Reading a nanobody interface on a WYL domain

The nanobody in this study covers a surface made mostly of beta strands and neighboring loops on a WYL domain-containing protein from Bacillota. The patch mixes nonpolar side chains with polar and charged ones. All the effects described here come from structures predicted by computer and assessed at the interface, and neither structures nor outcomes are measured.

Target sequence: MPVNINFFRRSLCKNIFNAHQARWIRERTWHHSQQIEENPDGSLILTLKVSSLDAVKRWVMSFGAHAEVLSPPELQKEIKSDLQKMLQFYSN

Starting nanobody: EVQLVESGGGQVETGGSLRLSCQASGSSSGISRMAWFRQRPGKEREFVATINAAGTSTTYGSSVKGRFTISRDNAKSTVYLQMNSLKPEDTAVYYCYAVGSDFTSWGQGTQVTVSS

Folding the sequences together gives this model.
């Protein structure tokens, strides 16, 4: 383990799934660090503690419009940027 | 913190219409999903409708589907509930609900009374 800064820090990534997708999300363990919060409208927040956001980005985007990243802001910005570029493939 | 204030409740006859509003104030730029719930006399709070952050996807409770419409105006941080074809069993206190990255919040409620 590196000792210069004592510890590695992991990022908390919060993702909210609509009620439709939540039915499937709650039935698997996606990551060992996951914590699930159920909302009264049937939506579900899945929180992950990860060292890299790239894998989470690919994973959450695989659910399309059923999933939204609530945090962190840098992941939201990356997804927004990718979606703006991707939209150009399908605009016209 | 985020505060939710409902308005637009009141008394209306069976078959009538009413539009509820819920405005979020405070640090409201991080609001994701918003929803409406209601509590009928002597009953537990029940789900009415929910809408995603973008306003592009909605889900309704079975007793209101086809009669009620949830919508939102993100520029005003406001969610609406258009209630048509109202029935006496729609009489309830209606509550606004919101989820963000660091909070969940409920409004104080607004009374809707549908007379025969």
């Amino acid at each position: 383990m590196p000792v210069n800064i004592n510890f590695f820090r992991r990022s908390l990534c919060k993702n909210i799934f609509n009620a439709h997708q939540a039915r499937w999300i709650r039935e698997r363990t996606w990551h060992h660090s996951q914590q699930i919060e159920e909302n009264p409208d049937g939506s579900l927040i899945l929180t992950l503690k990860v060292s890299s956001l790239d894998a989470v980005k690919r994973w959450v985007m695989s659910f399309g419009a059923h999933a939204e990243v609530l945090s962190p802001p840098e992941l939201q910005k990356e997804i927004k940027s990718d979606l703006q570029k991707m939209l150009q493939f399908y605009s016209n | 913190e985020v505060q939710l204030v409902e308005s637009g409740g009141g008394q209306v006859e069976t078959g009538g219409s009413l539009r509820l509003s819920c405005q979020a104030s405070g640090s409201s730029s991080g609001i994701s999903r918003m929803a409406w719930f209601r509590q009928r006399p002597g009953k537990e709070r029940e789900f009415v409708a929910t809408i995603n952050a973008a306003g592009t996807s909605t889900t309704y409770g079975s007793s209101v589907k086809g009669r009620f419409t949830i919508s939102r105006d993100n520029a005003k941080s406001t969610v609406y509930l258009q209630m048509n074809s109202l029935k006496p069993e729609d009489t309830a206190v209606y509550y606004c609900y919101a989820v963000g990255s660091d909070f969940t919040s409920w409004g104080q409620g607004t009374q809707v009374t549908v007379s025969s």

Numbering runs sequentially along each chain and follows no antibody scheme. Every swap is in the binder, and each mutant is built on the running best and compared with it. CDR1, CDR2 and CDR3 are the binder's variable loops.

1. Problem: How does the starting design respond to S32R in CDR1 together with T50V in CDR2? Solution: The mutant ranks far worse. Originally, binder Ser32 hydrogen-bonds to target Glu68, while binder Thr50 hydrogen-bonds to and rests against target Asp41. The mutant cannot be placed reliably, so its contacts are unknown. Valine resembles threonine in shape but lacks the hydroxyl, and arginine is much longer than serine, so either swap could be responsible.

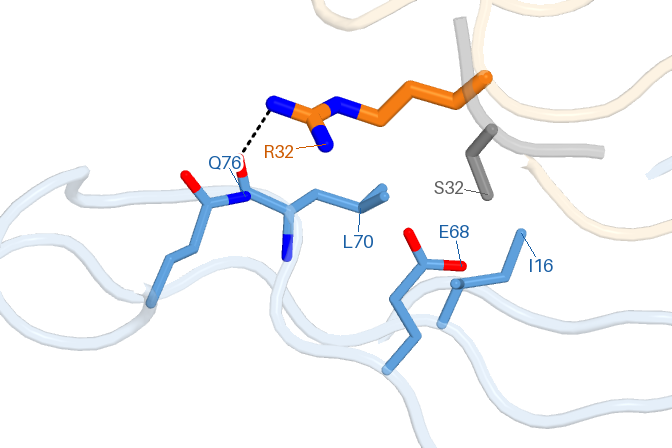
S32R is shown near target Ile16, Glu68 and Leu70, with the old side chain gray, the new one orange and target residues blue. The close-ups each come from a single predicted structure, whose polar contacts are dashed; a bond that most other predictions lack is treated as absent in the text.

2. Problem: What follows from pairing T50I with V99Q in CDR3? Solution: Binding is predicted to weaken sharply, and no dependable pose emerges. Isoleucine cannot reproduce the hydrogen bond from Thr50 to target Asp41. Binder Val99 only grazes target Ile16, Asn39 and Ile45, and glutamine would bring a longer, polar group to that largely nonpolar spot. The two effects cannot be separated.

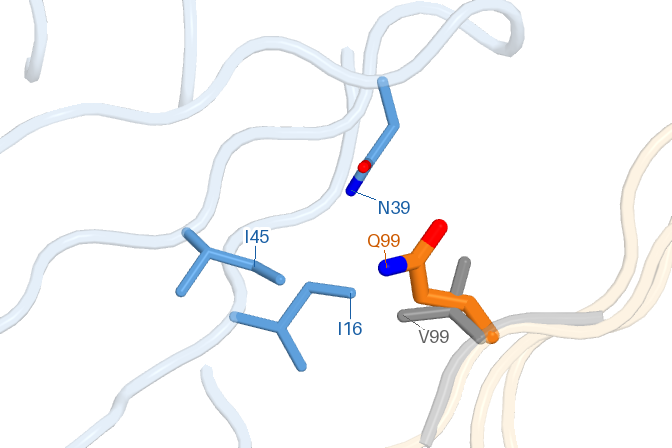
V99Q is overlaid on the earlier pose beside target Ile16, Asn39 and Ile45.

3. Problem: What happens when neighboring CDR1 residues change through S32H and R33T? Solution: The calculation strongly disfavors the pair. Binder Arg33 normally forms a salt bridge with target Asp41 and lies against target Ile16 and Ser43. Threonine is short and uncharged, and histidine puts a ring where Ser32 meets target Glu68. Disturbing both acidic contacts may explain why the binding arrangement becomes uncertain.

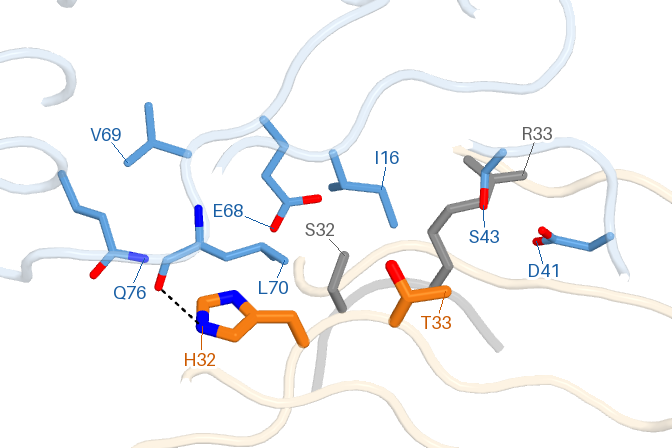
S32H and R33T appear with target Ile16, Asp41, Ser43 and Glu68.

4. Problem: How does R33N fare alongside G100L in CDR3? Solution: This mutant is expected to reduce affinity greatly, and its position on the target is unresolved. Asparagine gives up the salt bridge to target Asp41, though it can still donate hydrogen bonds. Binder Gly100 makes only glancing contact with target Leu70, and leucine might crowd the site or restrict the loop's backbone. Neither swap can be blamed individually.

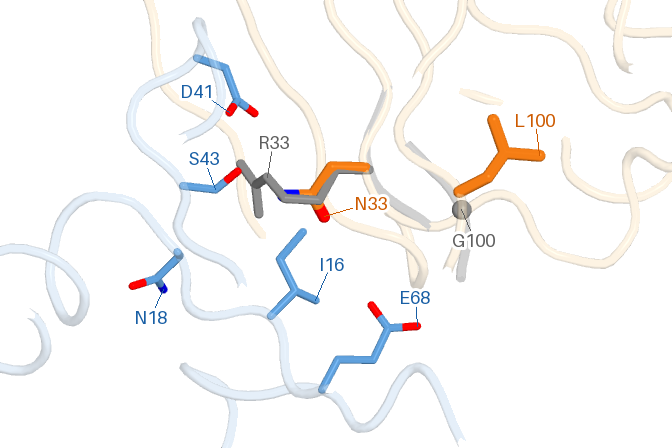
R33N and G100L are laid onto the earlier pose, with target Ile16, Asp41 and Glu68 drawn.

5. Problem: Where does R33L, combined with S101A in CDR3, rank? Solution: It ranks worse than the running best. Binder Leu33 still touches target Asp41, but the salt bridge and the contacts with target Ile16 and Ser43 disappear. Binder Ala101, like the serine before it, hydrogen-bonds through the backbone to target Lys14 and sits against target Leu70. The visible losses point toward position 33, where a hydrocarbon now faces a carboxylate, although the swaps are not tested apart.

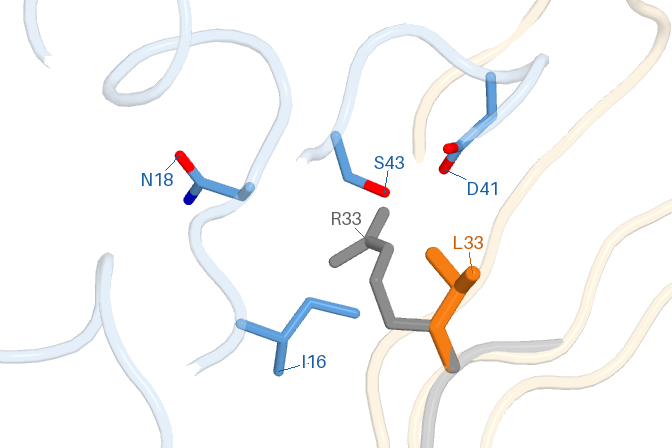
R33L is shown among target Ile16, Asn18, Asp41 and Ser43.

6. Problem: What if the same positions receive R33I and S101D? Solution: A large loss of affinity is predicted, with no trustworthy pose. Isoleucine offers target Asp41 neither a charge nor a side-chain hydrogen bond. Aspartate at binder position 101 might suit target Lys14, but it would also put a charge where serine meets the nonpolar target Leu70. Both are plausible costs.

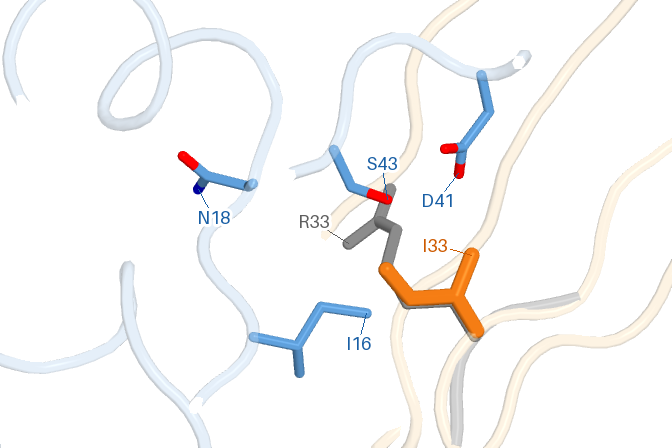
R33I is superimposed on the earlier pose near target Ile16, Asp41 and Ser43.

7. Problem: How are S32T and V99G received? Solution: They are heavily disfavored by the calculation, which finds no convincing placement. Threonine retains a hydroxyl that could reach target Glu68, but adds a branch near the backbone. Glycine removes the light contact of Val99 with target Ile16, Asn39 and Ile45 and may loosen CDR3. The old contacts do not reveal which matters more.

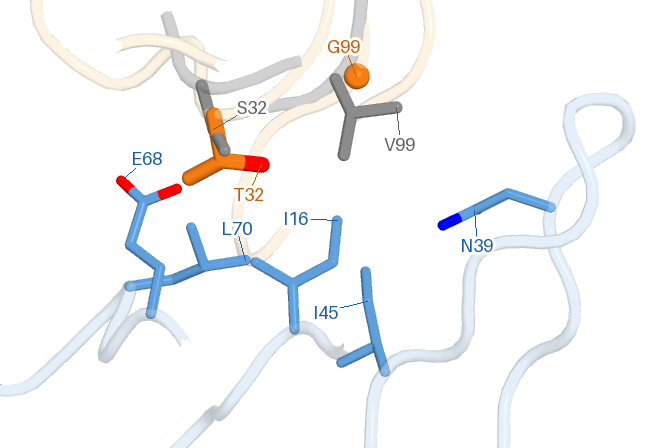
S32T and V99G are mapped onto the earlier pose with target Ile16, Asn39, Ile45 and Glu68.

8. Problem: What is the effect of introducing tyrosines through R33Y and T50Y? Solution: The mutant ranks far below the running best. Binder Arg33 and Thr50 both engage target Asp41, so these swaps alter that site from two sides. Tyrosine has a hydroxyl, but carries it at the end of a large, rigid ring. Crowding is a reasonable guess, though no reliable structure is available to check it.

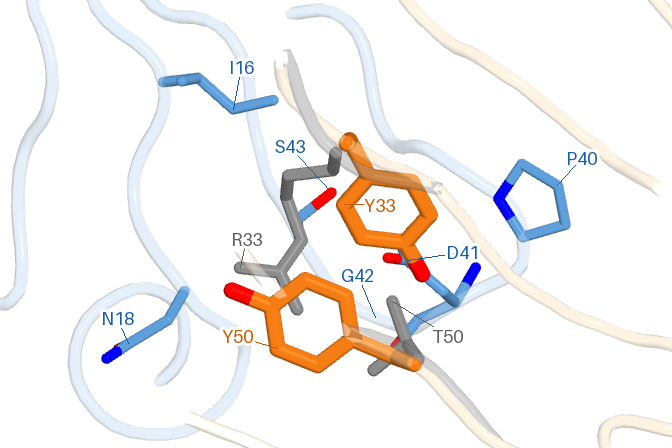
R33Y and T50Y are overlaid on the earlier pose around target Pro40, Asp41 and Ser43.

9. Problem: What does S32Y do by itself? Solution: It is predicted to weaken binding severely. This swap alone replaces the small hydrogen-bond partner of target Glu68 and leaves the complex without a credible pose. The inference is that binder position 32 needs a compact side chain with a closely placed hydroxyl, which also fits the earlier mutants carrying arginine, histidine or the branched threonine there.

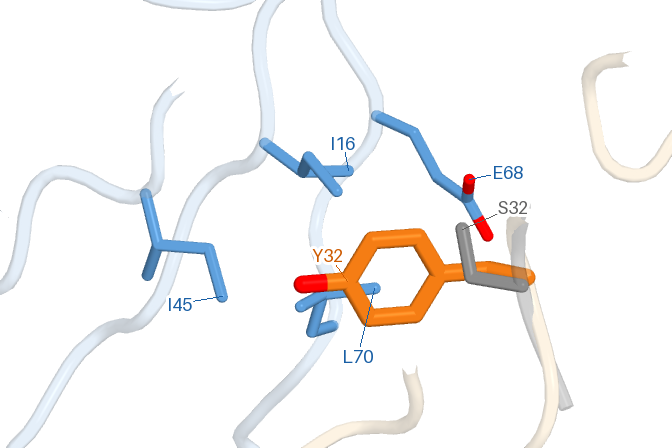
S32Y is laid onto the earlier pose beside target Ile16, Glu68 and Leu70.

10. Problem: How does the single CDR3 swap Y97F compare? Solution: It is expected to enhance affinity and becomes the running best. Binder Tyr97 hydrogen-bonds to target Asn39 and packs against target Pro40. Phe97 keeps the proline contact and gives up the hydrogen bond, while binder Arg33 loses touch with target Ser43. These losses do not explain the gain. Perhaps the ring is what counts, and burying the hydroxyl costs more than its bond repays.

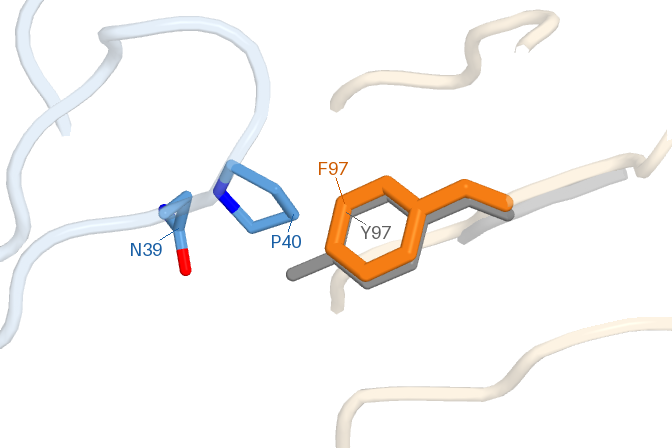
Y97F is shown next to target Asn39 and Pro40.

11. Problem: With Phe97 carried forward, what comes of F97Y plus S101L? Solution: The mutant ranks much worse and has no dependable pose. Restoring tyrosine makes it the starting design with only S101L added, which implicates the leucine. Binder Ser101 lies against target Leu70 and makes a backbone hydrogen bond to target Lys14. Alanine preserves both, so a bulkier side chain may push this stretch of backbone out of reach.

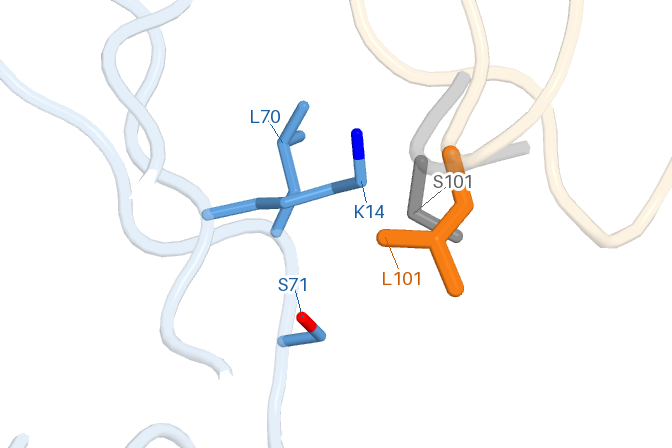
S101L appears with target Lys14, Leu70 and Ser71.

12. Problem: What is the outcome of T104S in CDR3? Solution: Affinity is expected to fall steeply, and the binder's placement becomes uncertain. Binder Thr104 merely brushes target Asn39, so the contacts do not account for such a large effect. Serine lacks threonine's methyl group, which may help to hold the loop in shape.

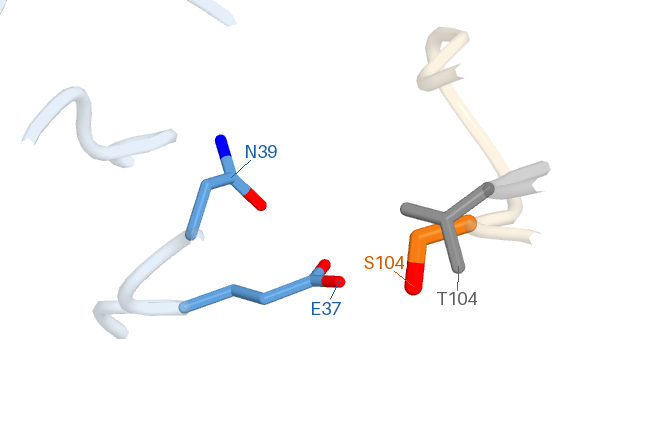
T104S is shown near target Glu37 and Asn39.

13. Problem: How does F97L perform? Solution: The calculation disfavors it by a wide margin. Binder Leu97 still meets target Pro40, and binder Val99 even gains packing against target Asn39, so no lost partner explains the result. Flat aromatic rings often stack well on proline, and branched leucine probably makes a poorer match than phenylalanine or tyrosine.

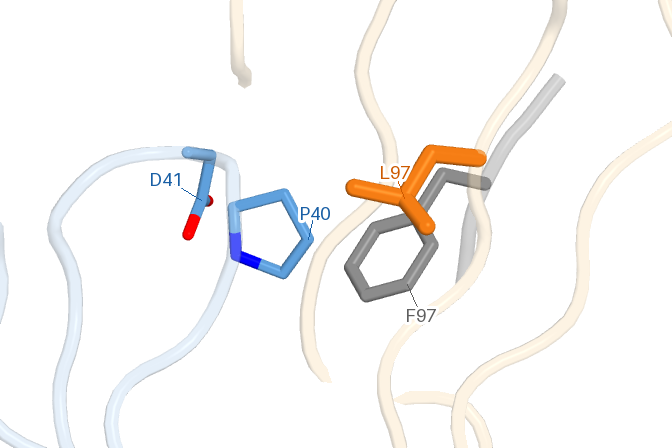
F97L is shown beside target Pro40 and Asp41.

14. Problem: What happens when S32H and T50Y are combined? Solution: Binding is predicted to weaken greatly, without a reliable pose. Rings replace the small binder residues that hydrogen-bond to target Glu68 and Asp41. Both swaps have appeared in other poorly ranked pairs, which suggests limited room at these sites but isolates neither.

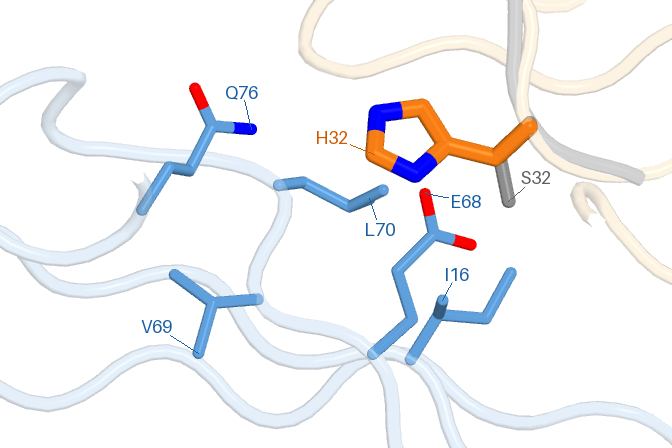
S32H is superimposed on the earlier pose near target Ile16, Glu68 and Leu70.

15. Problem: How does the running best respond to R33P with F97I? Solution: The mutant ranks far worse, and its contacts cannot be assigned with confidence. Proline removes the salt bridge to target Asp41 and constrains the CDR1 backbone. Isoleucine takes away the aromatic face that meets target Pro40. Either could be costly, and the result for leucine at position 97 supports the second concern.

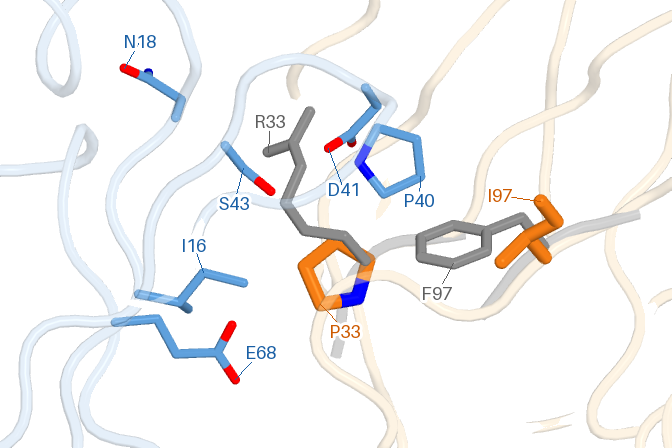
R33P and F97I are laid onto the earlier pose with target Ile16, Pro40 and Asp41.

16. Problem: What results from R33N together with A53R in CDR2? Solution: The pair is predicted to strengthen binding and becomes the running best. Binder Ala53 hardly reaches target Glu68, whereas Arg53 packs against it and forms a salt bridge. Binder Asn33 trades arginine's salt bridge for a hydrogen bond to target Asp41. It no longer touches target Ile16, but binder Ser32 picks up that contact. Both acids retain polar partners, a likely reason for the gain, though the credit belongs to the swaps jointly.

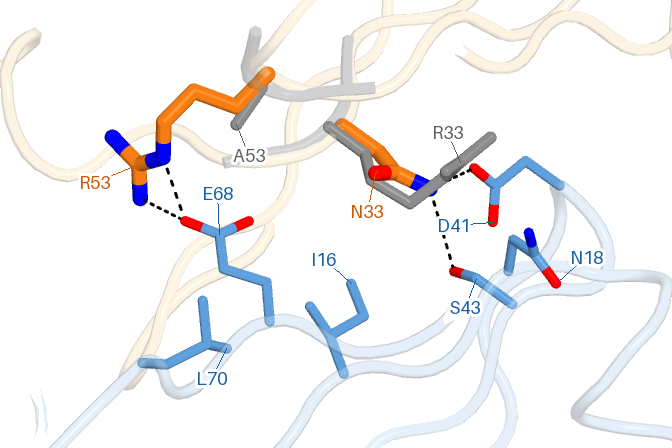
R33N and A53R are shown with target Ile16, Asp41 and Glu68.

17. Problem: With Asn33 and Arg53 carried forward, what do the CDR2 swaps R53A and S57R do? Solution: They are expected to reduce affinity markedly, leaving no convincing pose. Alanine forfeits the salt bridge to target Glu68. The new arginine replaces binder Ser57, which only skims target Asn18. The net charge is unchanged, suggesting that placement of the charge matters, although Arg57 may also do harm of its own.

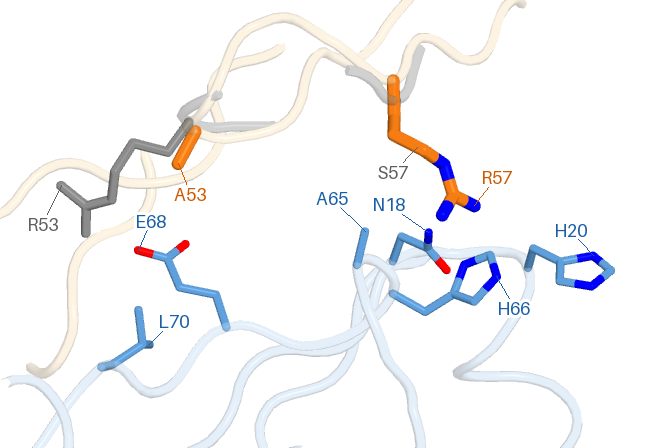
S57R and R53A are overlaid on the earlier pose with target Asn18, His66 and Glu68.

The overall best is mutant 16, which carries R33N, A53R and Y97F. It ranks far better than the starting design, and its interface is predicted with confidence.

Final nanobody: EVQLVESGGGQVETGGSLRLSCQASGSSSGISNMAWFRQRPGKEREFVATINRAGTSTTYGSSVKGRFTISRDNAKSTVYLQMNSLKPEDTAVYYCFAVGSDFTSWGQGTQVTVSS

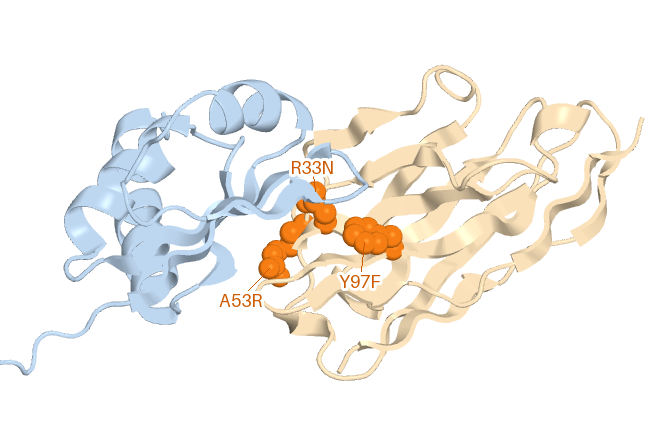
The final complex has the target in pale blue, the binder in pale orange and the side chains that differ from the start as orange spheres.

Against this target, the predictions favor polar partners for two acids. Target Asp41 takes hydrogen bonds from binder Asn33 and Thr50, with framework Phe37 and Phe47 packed alongside. Target Glu68 pairs with a small Ser32 and a long, positive Arg53. Asparagine at position 33 is favored only in the company of that arginine.

Target Pro40 is best served by aromatic rings: binder Phe97, supported by framework Phe37 and Trp106. At target Lys14 and Leu70, the models favor a small residue at binder position 101 that preserves the backbone hydrogen bond, while binder Asp102 adds a salt bridge to the lysine.

The calculations argue against bulk at binder positions 32 and 101, aliphatic replacements at 97 and shortening Thr104 to serine. Nonpolar or aromatic replacements at 33 and 50 also look unpromising, as do changes to Val99 and Gly100, though that evidence comes entirely from paired swaps.